Antibody variants against the PUA domain of an archaeal tRNA transglycosylase

The target is the PUA domain of tRNA-guanine(15) transglycosylase from Methanococcus maripaludis. The site of interest consists mostly of loops, with some helical residues and a little strand, and it mixes aromatic, aliphatic and charged side chains.

Target sequence: KYRIVIDSSVEEYARAGKSVYSKFVKDCDPELRPFEEVLVVNSDDELLAYGTTILNGRELMEFDYGVAVTLRGGLK

Starting antibody Fv: VH: QVQLVQSGAEVKKPGASVKVSCKGSGYTFTSHFIHWVRQAPGQRLEWIGEIYPGERKAKYNQKFKGRVTLTVDISASTAYMELSSLRSEDTAVYYCARMEQEPTPRLDIWGQGTLVTVSS VL: DVVMTQSPLSLPVTPGEPASISCRSSQSLETSAGLNFLNWYLQKPGQSPQLLIYGASNRASGVPDRFSGSGSGTDFTLKISRVEAEDVGVYYCMQATKLPFTFGQGTKVEIK

Predicted structure:
Amino acid sequence: KYRIVIDSSVEEYARAGKSVYSKFVKDCDPELRPFEEVLVVNSDDELLAYGTTILNGRELMEFDYGVAVTLRGGLK
Amino acid sequence: QVQLVQSGAEVKKPGASVKVSCKGSGYTFTSHFIHWVRQAPGQRLEWIGEIYPGERKAKYNQKFKGRVTLTVDISASTAYMELSSLRSEDTAVYYCARMEQEPTPRLDIWGQGTLVTVSS
Amino acid sequence: DVVMTQSPLSLPVTPGEPASISCRSSQSLETSAGLNFLNWYLQKPGQSPQLLIYGASNRASGVPDRFSGSGSGTDFTLKISRVEAEDVGVYYCMQATKLPFTFGQGTKVEIK
């Protein structure tokens, strides 16, 4: 249901299952809560990875730093 | 074993430029931001800017934007800070520091500092 | 910019006695998940800063357990349960929520 759109510069890291930092989040639902299951996508809506948020949706768009999503699995 | 080693002290005249190096070892250089912070005599620490070596993208404190340039040489695992149009107020110790973000953001490893003295 | 205010600015202590340093921020440093982006550093005489506490309360690697941090939101405290001679130096709090990162004024801890 919930998607997080990340900057293309870190797609490779997301596919490898590495944590996504808030600085690289380009878009998300502002209603997201921390600890929610999310899909991580690029700007073309291509699925890159999945995991659990650490920040809420407003924080994801406003914070310069911090872990945004802890990933459970990346996709090639 | 993770280290950041900076270049040596510099003495400069007003109007000149200085370039400080910061060599990282003991970790994957492209995996962490490098931040630059300075400390003028008797003053608090002041953030200058950051660079993410994996993307070679930099952000700057607006106070220094226009006079500071941050770059990296990935093959040498080295970050550089260049400060131009030096003034006496720029006399300070300049530090590089590595940023760790998990579980929370922090500057976990610091270089030894580089004293830059600006005098006529 | 987020303003960080420390007190006291000077703290003479007797070895073996406790010490306490306060840090206040102009904006909350706490995330919705309850994490606080507040760090403490010690700068010993002639040295670069070293990380002591991160996330308000977590000791960095190698930091003795006599150091502890507490607080949340805008009010934070660093405590040293028994000050030793090696603890002298200037202690700084730093916020890491927004650029530019900002530091407190520093608290100079000295043995008297």

Numbering runs sequentially along each chain rather than following an antibody scheme. Binder residues are labelled VH or VL, and unlabelled ones belong to the target. Nothing here is measured in the lab: both the structures and the effect of each change are computed. Each trial is built on, and compared with, the best design so far, called the reference.

1. VH Gln101 to Ile replaces an amide in CDR-H3 with a branched hydrocarbon. The starting antibody cannot be placed reliably on the target, so the glutamine's partners are unknown. Against the reference, the variant loses on predicted affinity, and the glutamine stays. The variant's placement is uncertain too, leaving no contacts to explain the loss.

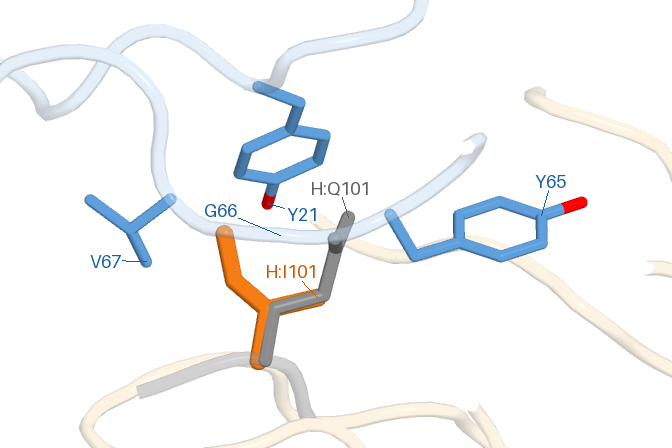
VH Gln101 to Ile, with the old side chain in gray, the new one in orange, and target Tyr21, Tyr65, Gly66 and Val67 in blue. The close-ups each come from a single predicted structure, whose polar contacts are dashed; the text goes by what most predictions agree on, which may be fewer bonds.

2. VL Phe37 to Tyr adds a hydroxyl to a CDR-L1 ring whose contacts are likewise undefined. The mutant is predicted to bind more avidly than the reference and takes its place. The tyrosine lies against Phe63 and Gly66. No hydrogen bond is evident, but a ring with a polar tip may suit this stretch of loop better.

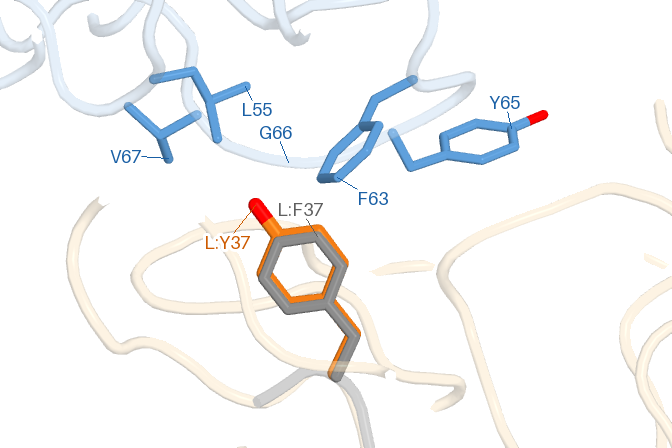
VL Phe37 to Tyr, with target Leu55, Phe63, Tyr65, Gly66 and Val67.

3. VH Ser31 to Glu puts an acid in CDR-H1, where the serine only grazes Tyr13. Relative to the reference, this makes the modelled interaction slightly stronger, and it is kept. The glutamate forms a salt bridge with Lys18, which probably accounts for the small gain.

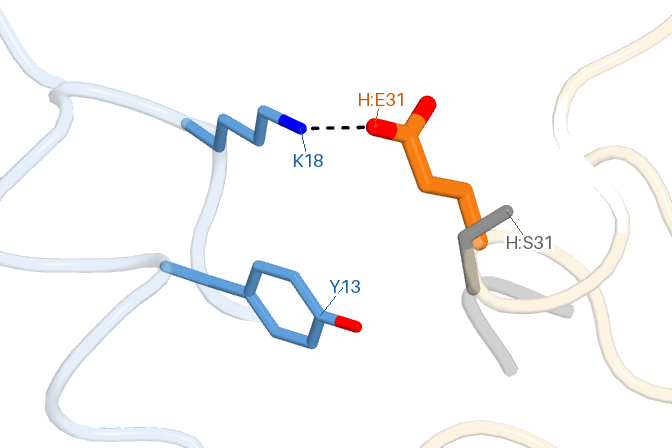
VH Ser31 to Glu, with target Tyr13 and Lys18.

4. Three side chains are shortened together: VH Glu31 to Asp, VH Glu55 to Asp and VL Leu99 to Ala. Beforehand, VH Glu31 pairs with Lys18, while VH Glu55 in CDR-H2 touches and hydrogen-bonds to Ser9, near the like charge of Asp7. VL Leu99 in CDR-L3 rests on Asp64 and Tyr65, with a backbone hydrogen bond to Asp64. The combination pushes predicted binding sharply upward and becomes the reference. The Lys18 bridge survives, VH Asp55 touches Ser9 without the hydrogen bond or the close approach to Asp7, and VL Ala99 retains Tyr65 and the backbone bond. Less repulsion or less crowding could be responsible, but no single change can be credited.

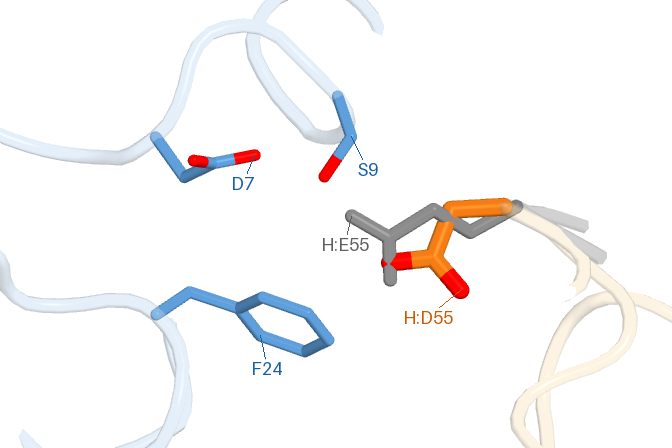
VH Glu55 to Asp, with target Asp7, Ser9 and Phe24.

5. VH Asp31 to Glu lengthens the acid paired with Lys18 again. The computed outcome for engagement of the target is essentially no change, so aspartate stays. Glutamate keeps the bridge and adds contact with Tyr13, while Lys23 swaps its salt-bridge partner from VH Glu50 to VH Asp55. Either acid seems adequate, which suggests that the preceding gain owes more to the other two changes.

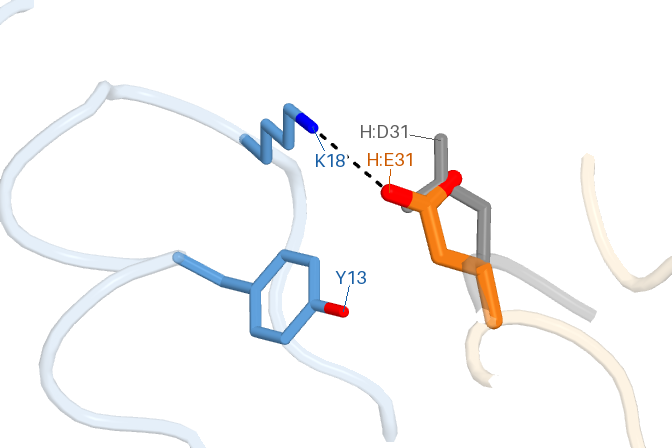
VH Asp31 to Glu, with target Tyr13 and Lys18.

6. VL Phe101 to Leu replaces a CDR-L3 ring that sits against Tyr65. This leaves the antibody a stronger binder in the prediction, and it is carried forward. Leucine meets the same tyrosine, so the contacts alone do not explain the gain. Perhaps the smaller, more flexible side chain fits its ring more comfortably.

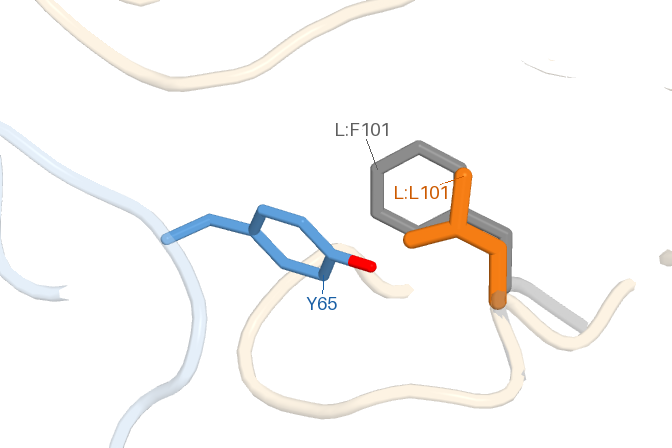
VL Phe101 to Leu, with target Tyr65.

7. VH Asp55 to Ile comes with VL Ala99 to Trp. In the current reference the aspartate hydrogen-bonds to Ser9 and lies near Asp7, while the alanine touches Tyr65 and bonds through its backbone to Asp64. The variant roughly ties on predicted affinity and is set aside. Isoleucine reaches Ser9, Val10 and Phe24, and tryptophan adds packing against Asp64, but the salt bridge from VH Lys59 to Asp64 disappears. New packing may be offsetting lost polar contacts.

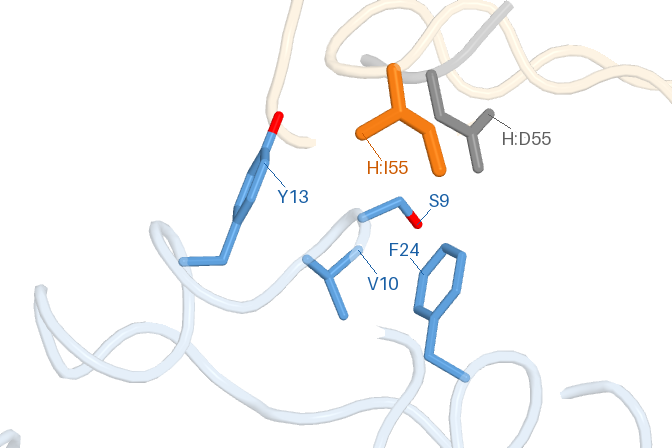
VH Asp55 to Ile, with target Ser9, Val10, Tyr13 and Phe24.

8. VH Asp31 to Glu revisits the partner of Lys18, now with VL Leu101 in place. The mutant is expected to bind much as the reference does, and is not kept. Glutamate again holds Lys18 and touches Tyr13, although VH Thr30 loses its backbone hydrogen bond to Tyr13. Charge appears to matter more here than length.

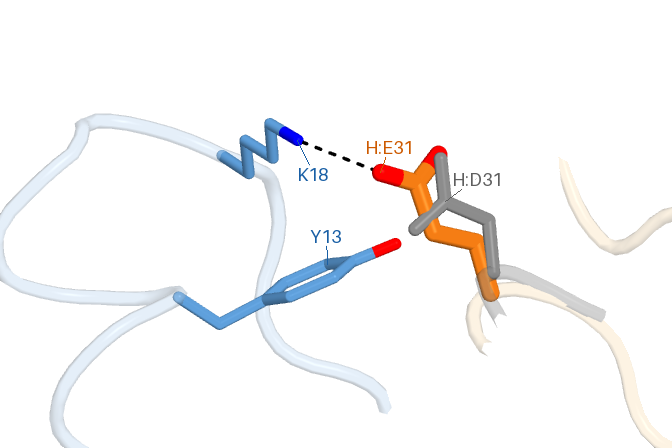
VH Asp31 to Glu, shown beside target Tyr13 and Lys18.

9. This trial combines VL Thr31 to Leu, VL Leu35 to His and VL Thr97 to Phe. In CDR-L1, VL Thr31 contacts Leu55 and VL Leu35 brushes Ile54. In CDR-L3, VL Thr97 lies against Phe63 and shares a main-chain hydrogen bond with Asp64. Together the changes make the predicted interaction weaker, and the reference stands. The new leucine extends to Glu59 and Phe63, and the histidine stays peripheral. The phenylalanine keeps Phe63 but loses the main-chain bond, and the bridge from VH Glu50 to Lys23 also goes. Extra bulk around Phe63 may shift the whole antibody, though the three effects cannot be separated.

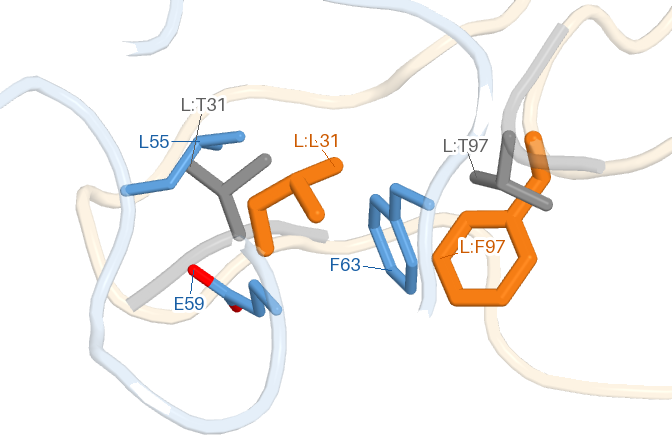
VL Thr31 to Leu and VL Thr97 to Phe, with target Leu55, Glu59 and Phe63.

10. VH Glu50 to Asn is joined by VL Ala33 to Phe and VL Ala96 to Val. The CDR-H2 glutamate forms a salt bridge with Lys23 and both touches and hydrogen-bonds to Tyr65. VL Ala33 nestles against Pro34 and Phe35, and VL Ala96 only just reaches Tyr65. The set pushes modelled binding steeply downward and is dropped. Asparagine retains only the hydrogen bond, phenylalanine touches Phe35 alone, and valine remains marginal. Nearby, VL Ser32 loses its packing against Pro34 and Asn56. The missing charge pair and a displaced CDR-L1 are both plausible causes.

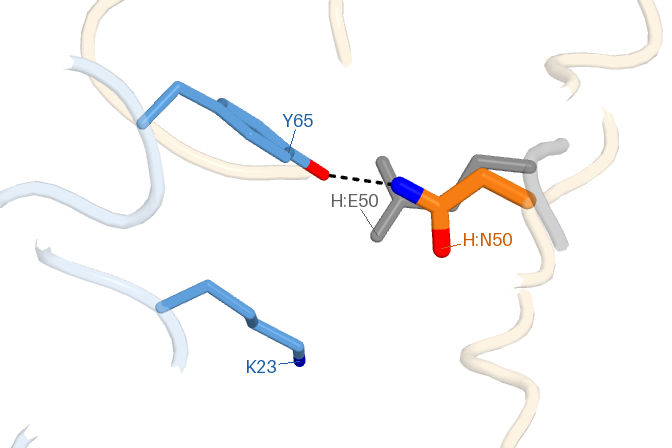
VH Glu50 to Asn, with target Lys23 and Tyr65.

11. VL Ser32 to Ala removes a hydroxyl that hydrogen-bonds to Asn56 and Glu59, from a residue tucked against Pro34 and Asn56. The predicted outcome for engagement is no real change, and serine stays. Alanine preserves the packing and a backbone hydrogen bond to Glu59. Across the interface, VH Asp31 trades its Lys18 bridge for contact with Tyr13. The hydroxyl probably contributes little overall, as often happens when water can serve equally well.

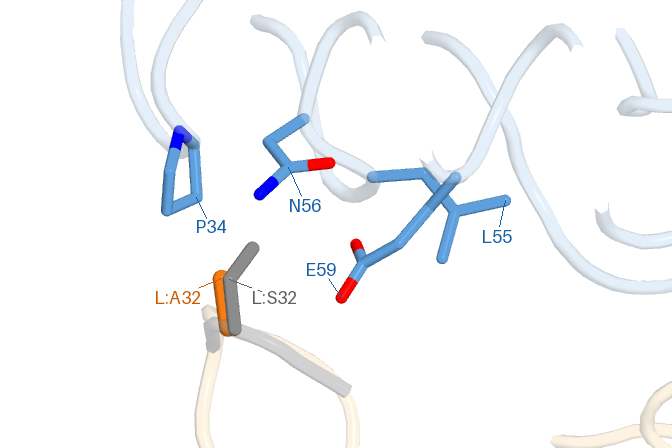
VL Ser32 to Ala, with target Pro34, Leu55, Asn56 and Glu59.

12. VL Lys98 to Gln neutralizes a CDR-L3 residue in glancing contact with Glu62, Asp64 and Tyr65. This leaves an about equally good predicted binder, so the lysine is retained. Glutamine skims the same residues. Despite the nearby acids, the positive charge seems too loosely engaged to matter much.

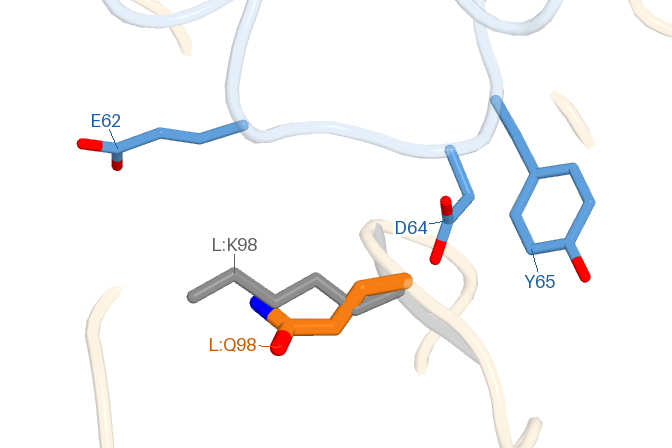
VL Lys98 to Gln, with target Glu62, Asp64 and Tyr65.

13. VH Met99 to Gly removes a CDR-H3 side chain that leans on Tyr65. Against the reference, the variant about ties on computed affinity and is not adopted. Glycine makes no persistent contact, but VH Phe33 now reaches Tyr21 and Tyr65, so repacking may compensate for the missing methionine.

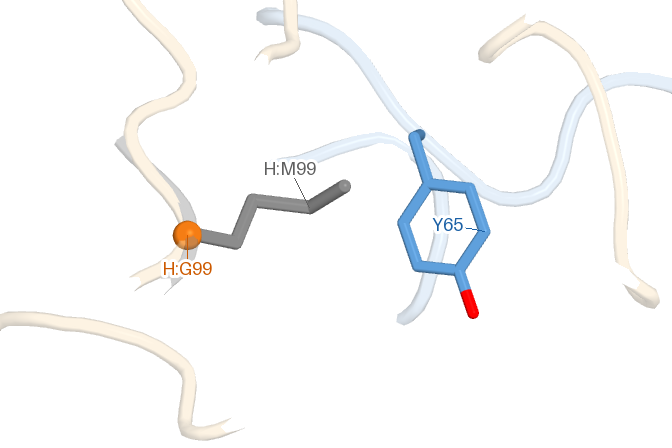
VH Met99 to Gly, with target Tyr65.

14. VH Asp31 to Glu is paired with VH Tyr52 to Phe. The aspartate bridges to Lys18, and the CDR-H2 tyrosine rests on Phe24. The double mutant is expected to bind more avidly than the reference and replaces it. Glutamate keeps the bridge and also packs along Lys18, while phenylalanine contacts Val10 and Tyr13 as well as Phe24. Without its hydroxyl, the ring may settle better into this hydrophobic patch. The earlier ties for glutamate alone point toward the ring change, although it is not tested by itself and the two may cooperate.

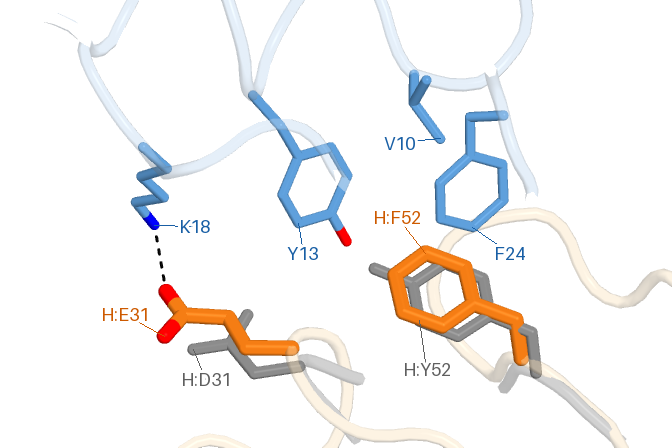
VH Tyr52 to Phe and VH Asp31 to Glu, with target Val10, Tyr13, Lys18 and Phe24.

15. VH Phe33 to Gln substitutes an amide for a CDR-H1 ring lying against Lys23 and Phe24. This makes the predicted interaction neither clearly stronger nor weaker, and phenylalanine stays. Glutamine gives up both partners and touches Tyr65, which in turn loses contact with VL Ala99. The ring is apparently replaceable.

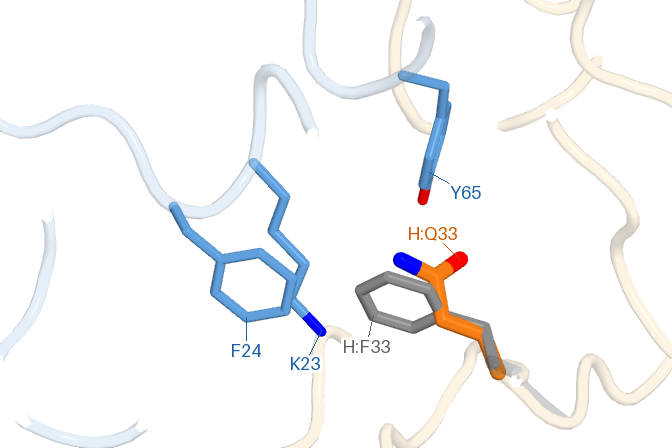
VH Phe33 to Gln, with target Lys23, Phe24 and Tyr65.

16. VH Phe33 to Glu and VL Ala96 to Ile alter that same ring on Lys23 and Phe24, and the alanine at the edge of Tyr65. Basically, the pair moves predicted binding nowhere, and the reference is unchanged. Glutamate forms a salt bridge with Lys23 and isoleucine packs against Tyr65, but the ring's contact with Phe24 is gone and VL Ala99 again leaves Tyr65. These exchanges may simply cancel.

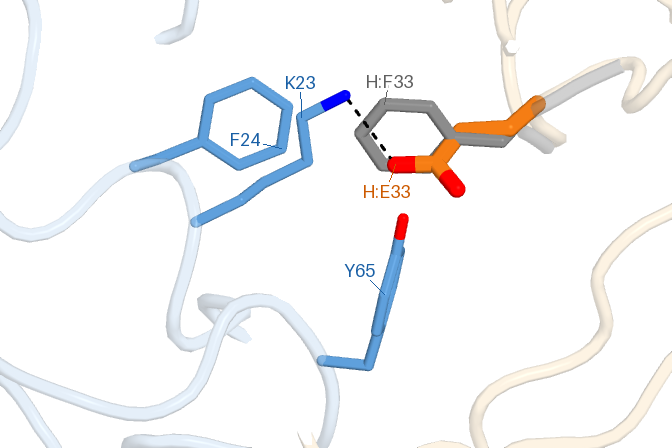
VH Phe33 to Glu, with target Lys23, Phe24 and Tyr65.

The best design overall is that of trial 14. It differs from the start in having VH Glu31, VH Phe52, VH Asp55, VL Tyr37, VL Ala99 and VL Leu101. It is predicted to bind far better than the start, with a confidently modelled interface.

Final sequences: VH: QVQLVQSGAEVKKPGASVKVSCKGSGYTFTEHFIHWVRQAPGQRLEWIGEIFPGDRKAKYNQKFKGRVTLTVDISASTAYMELSSLRSEDTAVYYCARMEQEPTPRLDIWGQGTLVTVSS VL: DVVMTQSPLSLPVTPGEPASISCRSSQSLETSAGLNYLNWYLQKPGQSPQLLIYGASNRASGVPDRFSGSGSGTDFTLKISRVEAEDVGVYYCMQATKAPLTFGQGTKVEIK

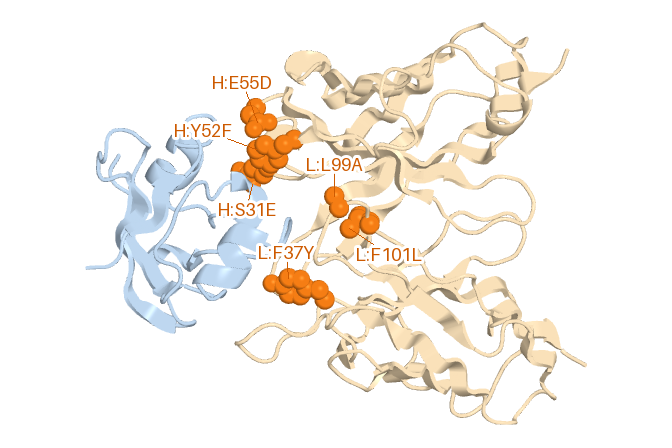
The whole final complex, with the target in pale blue, the binder in pale orange and the side chains that differ from the start as orange spheres.

The predictions favor a binder that closely surrounds the target loop from Phe63 to Val67. That means tyrosine at VL 37 against Phe63 and Gly66, and leucine rather than phenylalanine at VL 101 against Tyr65. Glutamine is preferred to isoleucine at VH 101, where in the final model it hydrogen-bonds to the Gly66 backbone. The main chain of VL Thr97 and VL Ala99 holds Asp64.

Around this loop, they favor an acid at VH 31 for Lys18 and, alongside glutamate there, phenylalanine at VH 52 for Val10, Tyr13 and Phe24. VH Glu50, which links Lys23 and Tyr65, looks worth preserving. The shorter VH Asp55 and VL Ala99 arrive within the largest gain, though a bulkier pair does about as well. VH 33, VH 99, VL 32 and VL 98 tolerate the substitutions tried.

The combinations to avoid are those that add bulk at VL 31 and VL 97, or neutralize VH 50 while enlarging VL 33, bearing in mind that both warnings come from grouped changes. On this surface, additional contacts do not by themselves improve predicted binding.